Client: The target is a cytosolic protein from Granulibacter bethesdensis, possibly just one domain of it: MHPFRTRPEMSTAPTLLHIISPEDWQNALKEGCYAPPGLEREGFIHLCTPEQLSFVLRLHYPDQDGLLLLSLSADDLSALLRWEVSEPDQPPFPHLYGALRTDHVLSIRPVTPQDRV

The starting antibody Fv is: VH: EVQLQESGPSLVKPSQTLSLTCSVTGDPDSVSRWSWIRKFPGNKLEYMGYISSSGSTDYHPSLKSRISITRDTSKNQYYLQLNSVTTEDTATYYCASRGLVVWGAGTTVTVSS VL: DIVLTQSPATLSVTPGDSVSLSCRASQSVYMNLHWYQQKSHESPRLLIKYASYLASGIPSRFSGSGSGTDFTLSINSVETEDFGMYFCQQSYEDPLTFGGGTKLEIK

Structure prediction before any mutation:
């Protein structure tokens, strides 16, 4: 149940996640950063915690295959990170107020059926 | 463009503390990690640890009891201290940017009586 | 720790040959595998990130492939400047680890 939580006990900063298409990831690698259209429109990129992942997949990606999951450190992003209530019945979600630099990505893997449960 | 340069002594006696400095230019690093890596004789590379933009550190478990990575953001300098060195700590030491994309030139440290 | 095993330890080739270098991980690292070149008296230089993405400024004769546990760095038509050490490195799980390296040398 810890798909990306491989870090030792040194830091208590939570792992944060972002769902991305392979095409967007390849473009982000080319540009050095990821700035989706929602960033311009809303002012931030939507992230989630591991505990929020299945909810986000169900709500926003119900029938999409081939998605990738980025692991990030809240500590690395802290200057741009805000925790805001986005859904009335849910804990606050982490929002990144700026483009996501690809050198801040800890690791990447495919979204799996287990992530949706 | 980020540039990194290591500095410090080239010879350290056993049981002493190895202290190295990484000087960084060309990078506003408030959102970056800075890592230390060493290369032993025989070409074995070892990731030693990092310090994050918030000042948090993470160290290789085998070094955790004797390593310290710190910083002085006003000088854009990052520091490695390795306590109680032995001849097994003889290596070339590098600092590197997050993702190990940009490496310093490296500094060779010999631990010998 | 994730162990990365590189083979062969040494590859002797003539300039113009095409070669492949292998890196095998002790567990899946998905695509979180990177390749570095290090020539004598130089710092490591990033060649390939995330298994297959060519780093900025790297000649297109270099390519990477693989995912999971088995990865390959390919050099199409080796040039004299390519001789040196090649290392793989995984970023899936802390601590970050490197392979033992493959030495590419002139035959």
């Amino acid at each position: 149940m810890h798909p990306f939580r491989t870090r030792p006990e040194m830091s208590t900063a939570p792992t944060l996640l972002h769902i991305i298409s392979p095409e967007d990831w390849q473009n982000a690698l080319k540009e050095g950063c990821y700035a989706p259209p929602g960033l311009e429109r809303e002012g931030f990129i939507h992230l989630c915690t591991p505990e929020q992942l299945s909810f986000v997949l169900r709500l926003h990606y119900p029938d999409q295959d081939g998605l990738l999951l980025l692991s990030l450190s809240a500590d690395d992003l802290s200057a741009l990170l805000r925790w805001e209530v986005s859904e009335p019945d849910q804990p606050p979600f982490p929002h990144l107020y700026g483009a996501l630099r690809t050198d801040h990505v800890l690791s990447i893997r495919p979204v799996t059926p287990q992530d949706r449960v | 463009e980020v540039q990194l340069q290591e500095s410090g002594p080239s010879l350290v006696k056993p049981s002493q503390t190895l202290s190295l400095t990484c000087s960084v230019t060309g990078d506003p690093d408030s959102v970056s990690r800075w890592s230390w890596i060493r290369k032993f004789p025989g070409n074995k590379l070892e990731y030693m640890g990092y310090i994050s933009s918030s000042g948090s550190t993470d160290y290789h478990p085998s070094l955790k009891s004797r390593i310290s990575i710190t910083r002085d953001t006003s000088k854009n300098q990052y520091y490695l201290q390795l306590n109680s060195v032995t001849t097994e700590d003889t290596a070339t030491y590098y600092c590197a940017s997050r993702g190990l994309v940009v490496w310093g030139a490296g500094t060779t440290v010999t631990v010998s009586s | 720790d994730i162990v990365l095993t590189q083979s062969p330890a040494t590859l002797s080739v003539t300039p113009g040959d095409s070669v492949s270098l292998s890196c095998r991980a002790s567990q899946s690292v998905y695509m979180n595998l990177h390749w570095y070149q290090q020539k004598s008296h130089e710092s490591p230089r990033l060649l390939i990130k995330y298994a297959s993405y060519l780093a900025s400024g790297i000649p297109s004769r270099f390519s990477g492939s693989g995912s999971g546990t088995d990865f390959t760095l390919s050099i199409n038509s080796v040039e004299t400047e390519d001789f040196g050490m090649y290392f793989c490195q995984q970023s899936y799980e802390d601590p970050l680890t490197f392979g033992g390296g493959t030495k590419l040398e002139i035959k």

Consultant: All structures and outcomes here are computed, with each change judged from a predicted interface rather than measured.

Client: Numbering sequentially along each chain, the first round changes S to Y at position 54 of VH and M to Y at position 31 of VL. What happens?

Consultant: VH S54, in CDR-H2, hydrogen-bonds to target D75, and VL M31, in CDR-L1, packs against target I108 and P110. The pair ranks worse. Y54 rests on D75 and S78 without that bond, while Y31 finds no steady partner. The rings may be too bulky here.

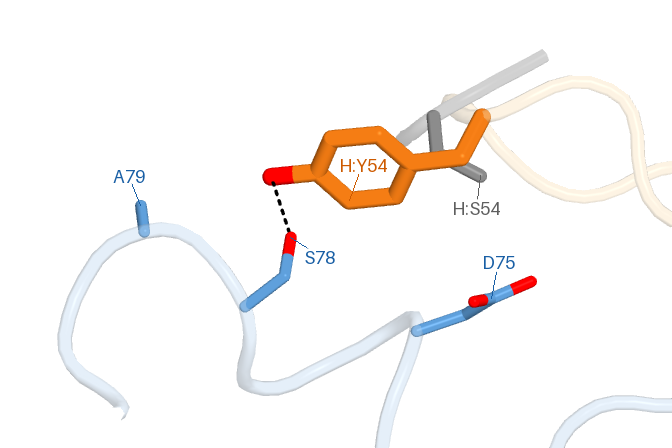
VH S to Y at position 54 beside D75, S78 and A79, with the old side chain gray, the new orange and target residues blue. In every panel, a dashed line is a polar contact in that particular model; the discussion ignores those that don't recur across predictions.

Client: What about VH R to Y at position 33 with VH S to A at position 56?

Consultant: R33, in CDR-H1, forms a salt bridge with target D76, and S56 hydrogen-bonds to target D75. Predicted binding is much weaker. Y33 only packs against D76, A56 grazes D75, and the pose shifts. These acidic residues probably miss their charged and polar partners.

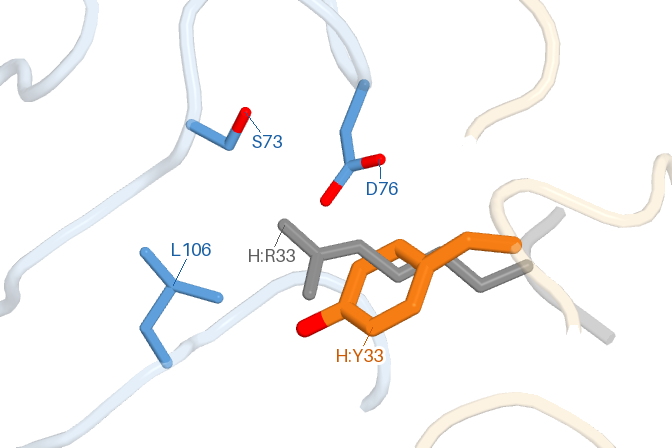
VH R to Y at position 33, near target S73, D76 and L106.

Client: And in VL, Y to I at position 50 with Y to W at position 53?

Consultant: Both sit in CDR-L2. Y50 lies against target W25, L29 and I108, while Y53 touches L29 and K30 and hydrogen-bonds to the K30 backbone. The modelled interface deteriorates sharply, leaving no reliable pose. This largely hydrophobic patch may be particular about shape.

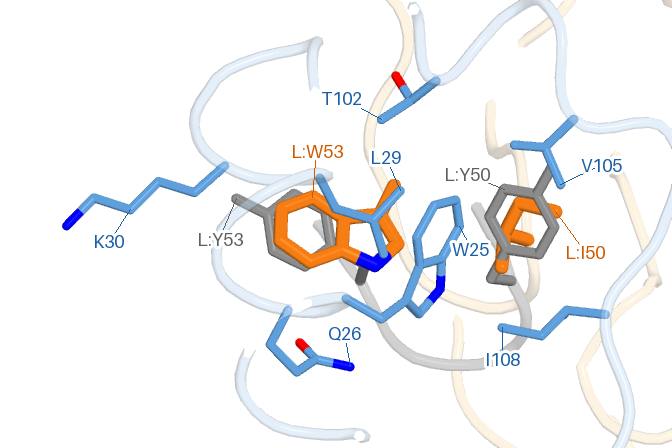
VL Y to I at position 50 and Y to W at position 53, facing target W25, L29, K30 and I108.

Client: Take VH R to G at position 98 and VH V to E at position 101.

Consultant: In CDR-H3, R98 makes a salt bridge with target D76 and backbone hydrogen bonds to D103 and H104; V101 has no steady contact. The changes are predicted to be tolerated, ranking about level, and the baseline stays. The pose shifts and neither new residue holds the target. The contacts don't explain why losing so much costs so little.

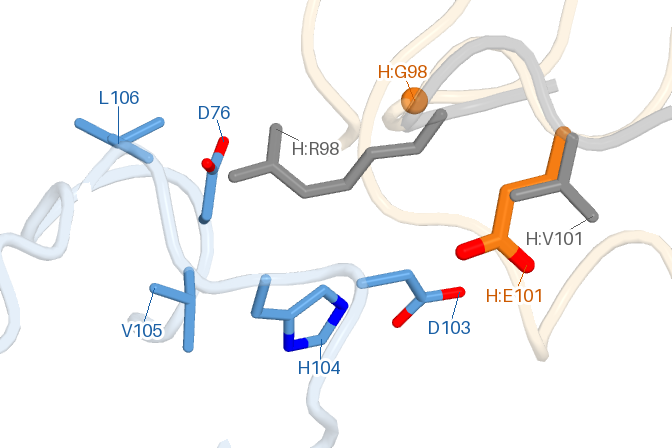
VH R to G at position 98 and V to E at position 101, with target D76, D103 and H104.

Client: How about VL Y to D at position 30 and VL Y to Q at position 92?

Consultant: Y30 covers target R109 and P110, and Y92, in CDR-L3, meets target F4. This ranks far worse. Both replacements only skim the target, and VL Y53 loses its hold on K30. An acid near R109 apparently cannot make up for the two lost rings.

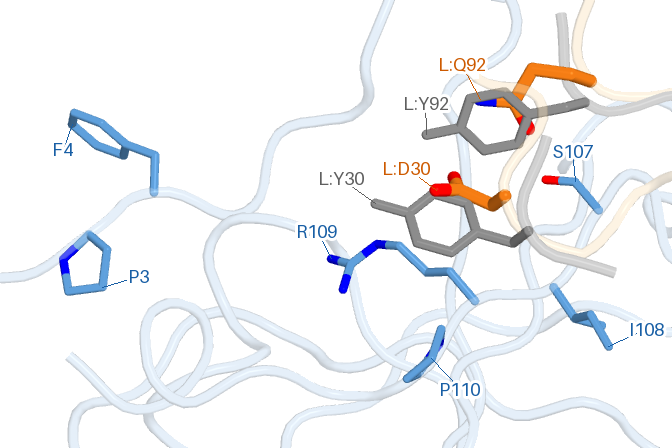
VL Y to D at position 30 and Y to Q at position 92, near target F4, R109 and P110.

Client: What comes of VL Y to F at position 50 with VL S to F at position 91?

Consultant: Y50 sits on target W25, L29 and I108, while S91 brushes L106 and S107. Predicted binding is stronger, and both changes enter the baseline. In a shifted pose, F50 keeps those partners and adds V105, and F91 packs against S107. Shedding a hydroxyl may suit the hydrophobic patch, though either change could be responsible.

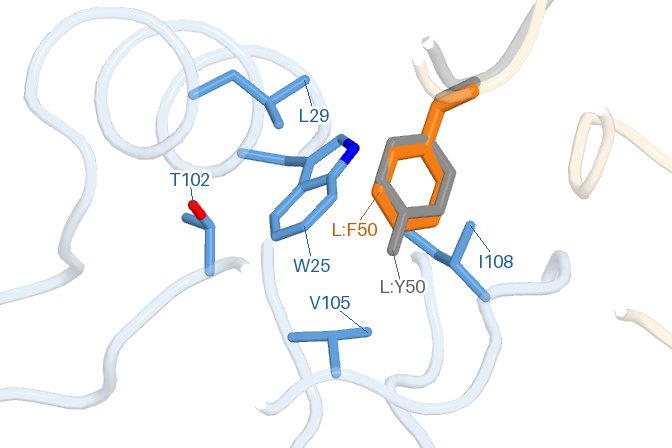
VL Y to F at position 50, among target W25, L29, V105 and I108.

Client: Then VH R to N at position 33 with VL N to K at position 32?

Consultant: R33 pairs with target D76. N32 packs against target S107 and I108 and hydrogen-bonds to the I108 backbone. The combination is computed to be highly unfavorable, and no dependable pose emerges. Asparagine lacks the charge for D76, and lysine may be too long to fit against the strand.

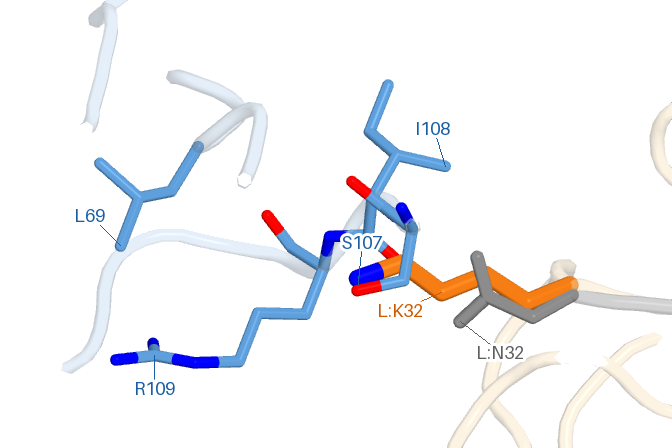
VL N to K at position 32, laid onto the earlier design's pose near target S107, I108 and R109.

Client: Suppose VH goes from R to G at position 98, and VL from F to N at position 91.

Consultant: R98 engages target D76, D103 and H104, and F91 rests on S107. The result ranks worse. G98 has no steady contact, while N91 hydrogen-bonds to the target L106 backbone. Since G98 was tolerated earlier, losing the ring is the likelier cause.

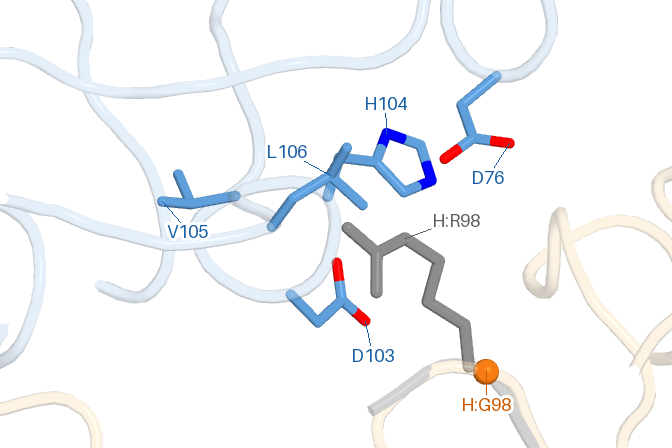
VH R to G at position 98, beside target D76, D103 and H104.

Client: And VH S to T at position 52 with VL F to M at position 91?

Consultant: S52 hydrogen-bonds to target D75, and F91 contacts S107. The modelled interface deteriorates. T52 keeps the bond and adds packing, while M91 leans on L106 instead. That again hints that position 91 prefers a ring, although threonine's extra methyl could contribute.

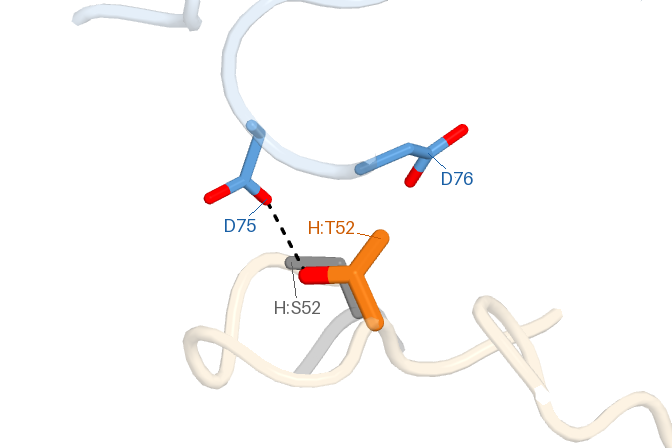
VH S to T at position 52, next to target D75 and D76.

Client: What of VL F to L at position 50 and VL Y to D at position 53?

Consultant: Together these rings cover target W25, L29, K30, V105 and I108. Replacing them is predicted to be severely damaging, and the pose becomes uncertain. Leucine is hydrophobic but lacks a flat face, and aspartate is probably a poor neighbor for L29.

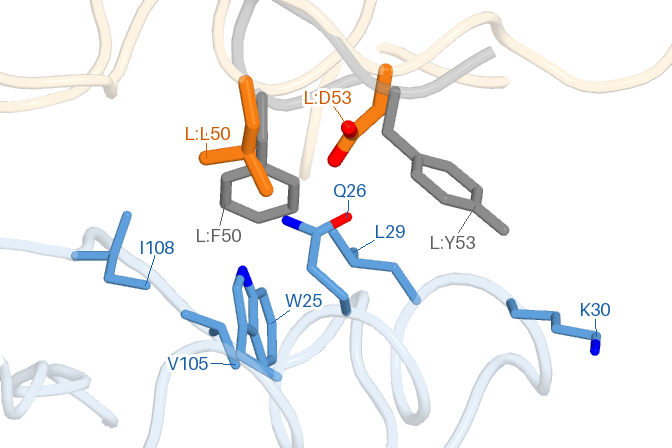
VL F to L at position 50 and Y to D at position 53, facing target W25, L29, K30 and I108.

Client: Consider VH S to D at position 54 with VL K to Q at position 49.

Consultant: S54 bonds to target D75; framework residue K49 has no steady contact in this baseline. The design ranks far worse, with no trustworthy pose. Repulsion between D54 and D75 is plausible, though the K49 change may also matter.

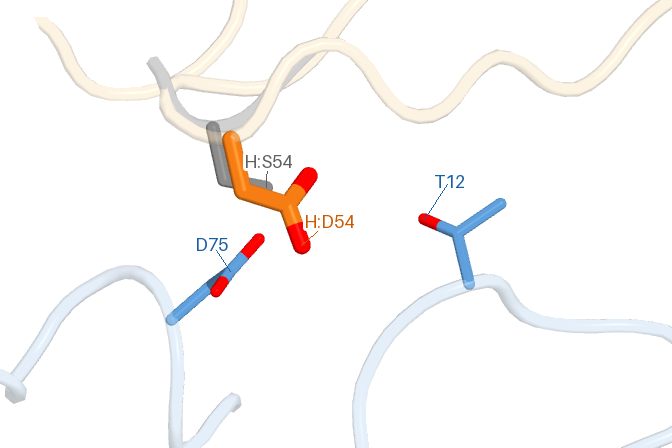
VH S to D at position 54, near target T12 and D75.

Client: How does VH R to S at position 33 fare with VL Y to D at position 53?

Consultant: R33 supplies a salt bridge to target D76, and Y53 holds L29 and K30. Predicted binding is much weaker. The pose moves, S33 hydrogen-bonds to D76, and D53 scarcely reaches L29. New contacts from VH S52 and S53 to D75 seem unable to offset the lost charge and ring.

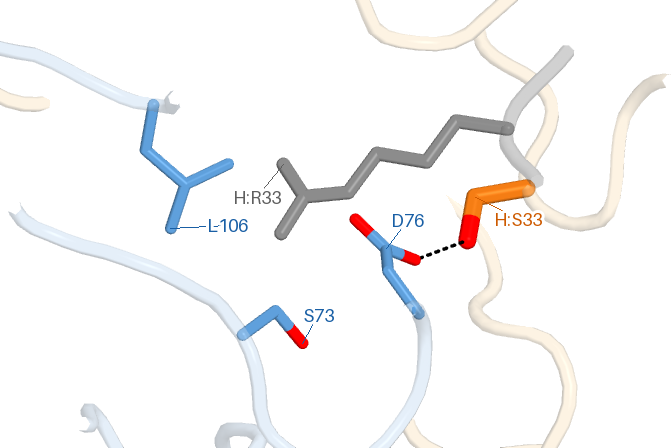
VH R to S at position 33, with target S73, D76 and L106.

Client: What about VH S to A at position 54 with VH R to G at position 98?

Consultant: S54 bonds to target D75, and R98 reaches D76, D103 and H104. The ranking is essentially unchanged, so the baseline stands. A54 packs against D75, VH S52 loses its bond there, and G98 only grazes D103. Being small and uncharged may matter more at position 54 than hydrogen bonding.

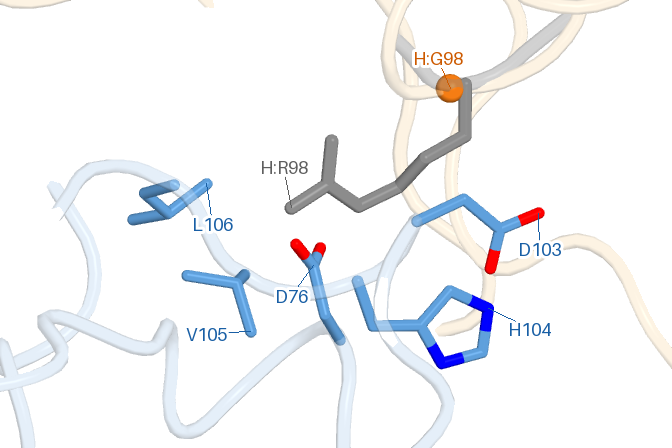
VH R to G at position 98, near target D76, D103 and H104.

Client: And VH V to S at position 31 with VH S to G at position 32?

Consultant: In CDR-H1, V31 has no steady contact and S32 packs against target D76. The modelled interface improves, and both changes join the baseline. S31 lightly touches D76 and H104, G32 has no lasting contact, and VH R33 packs less against D76. Those contacts don't explain the gain; glycine may let the loop settle differently.

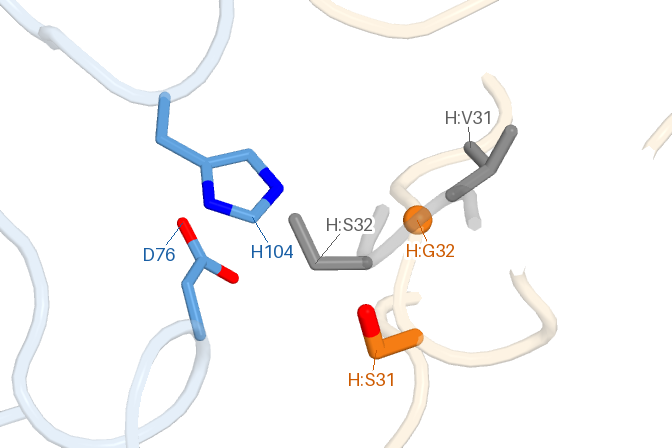
VH V to S at position 31 and S to G at position 32, beside target D76 and H104.

Client: Take VL F to Y at position 50 and VL D to E at position 94.

Consultant: F50 lies on target W25, L29 and I108, while D94, in CDR-L3, has no steady partner. This is computed to be strongly unfavorable. Y50 touches the same residues and E94 stays unengaged, so the contacts show no cause. Burying a hydroxyl in the hydrophobic patch could be costly.

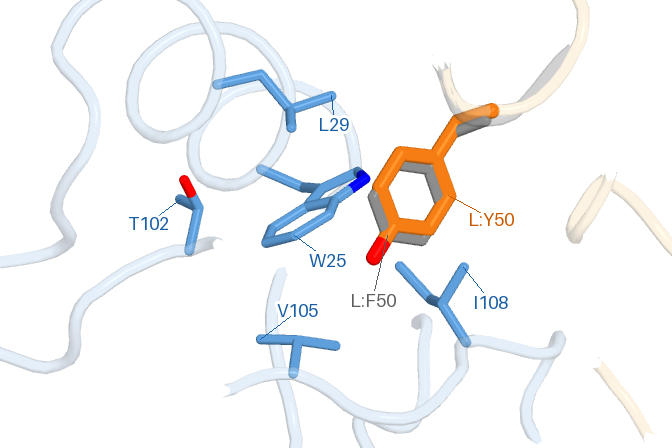
VL F to Y at position 50, among target W25, L29 and I108.

Client: And VL Y to F at position 53, also with VL D to E at position 94?

Consultant: Y53 packs against target L29 and bonds to the K30 backbone; D94 makes no steady contact. The pair is predicted to be tolerated, ranking about even, and the baseline remains. F53 packs against L29 and K30 without the bond, so the ring seems to be what counts. E94, again unengaged, appears harmless, which points to Y50 as the previous round's problem.

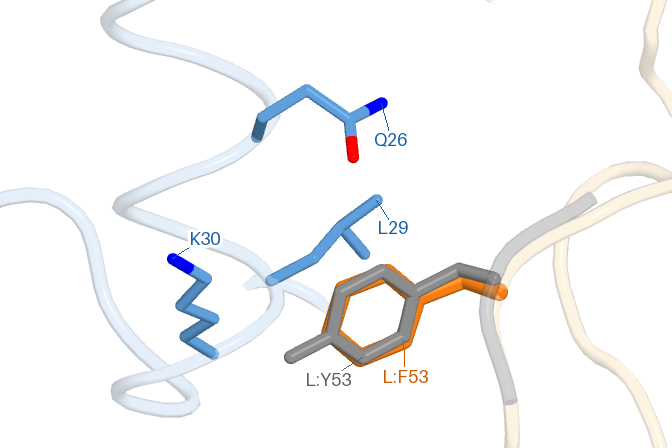
VL Y to F at position 53, next to target Q26, L29 and K30.

Client: Which design ranks best overall?

Consultant: The one carrying VH S31 and G32 with VL F50 and F91. It ranks far better than the start, with a confidently predicted interface: VH: EVQLQESGPSLVKPSQTLSLTCSVTGDPDSSGRWSWIRKFPGNKLEYMGYISSSGSTDYHPSLKSRISITRDTSKNQYYLQLNSVTTEDTATYYCASRGLVVWGAGTTVTVSS VL: DIVLTQSPATLSVTPGDSVSLSCRASQSVYMNLHWYQQKSHESPRLLIKFASYLASGIPSRFSGSGSGTDFTLSINSVETEDFGMYFCQQFYEDPLTFGGGTKLEIK

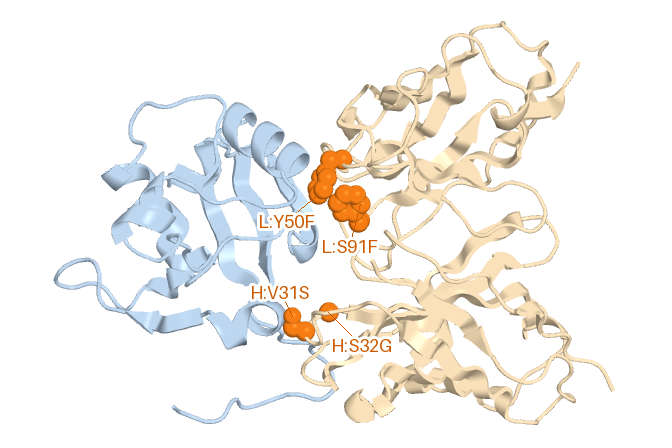
The whole final complex, with the target pale blue, the binder pale orange and side chains that differ from the start as orange spheres.

Client: What does this target want from a binder?

Consultant: The predictions favor aromatic cover for target W25, L29 and I108: phenylalanine at VL 50, and tyrosine or phenylalanine at VL 53. Along the target's S107 to P110 stretch, they favor keeping VL Y30, M31, N32 with its backbone bond, and F91.

At target D75 and D76, they favor arginine at VH 33 and small, uncharged residues in CDR-H2. VH S31 and G32 help as a pair, while VH R98 looks dispensable despite its contacts.

They argue against a hydroxyl or an aliphatic side chain at VL 50, an acid at VL 30 or 53, and bulk or negative charge at VH 54. Every round combines two changes, so these preferences for single positions remain inferences.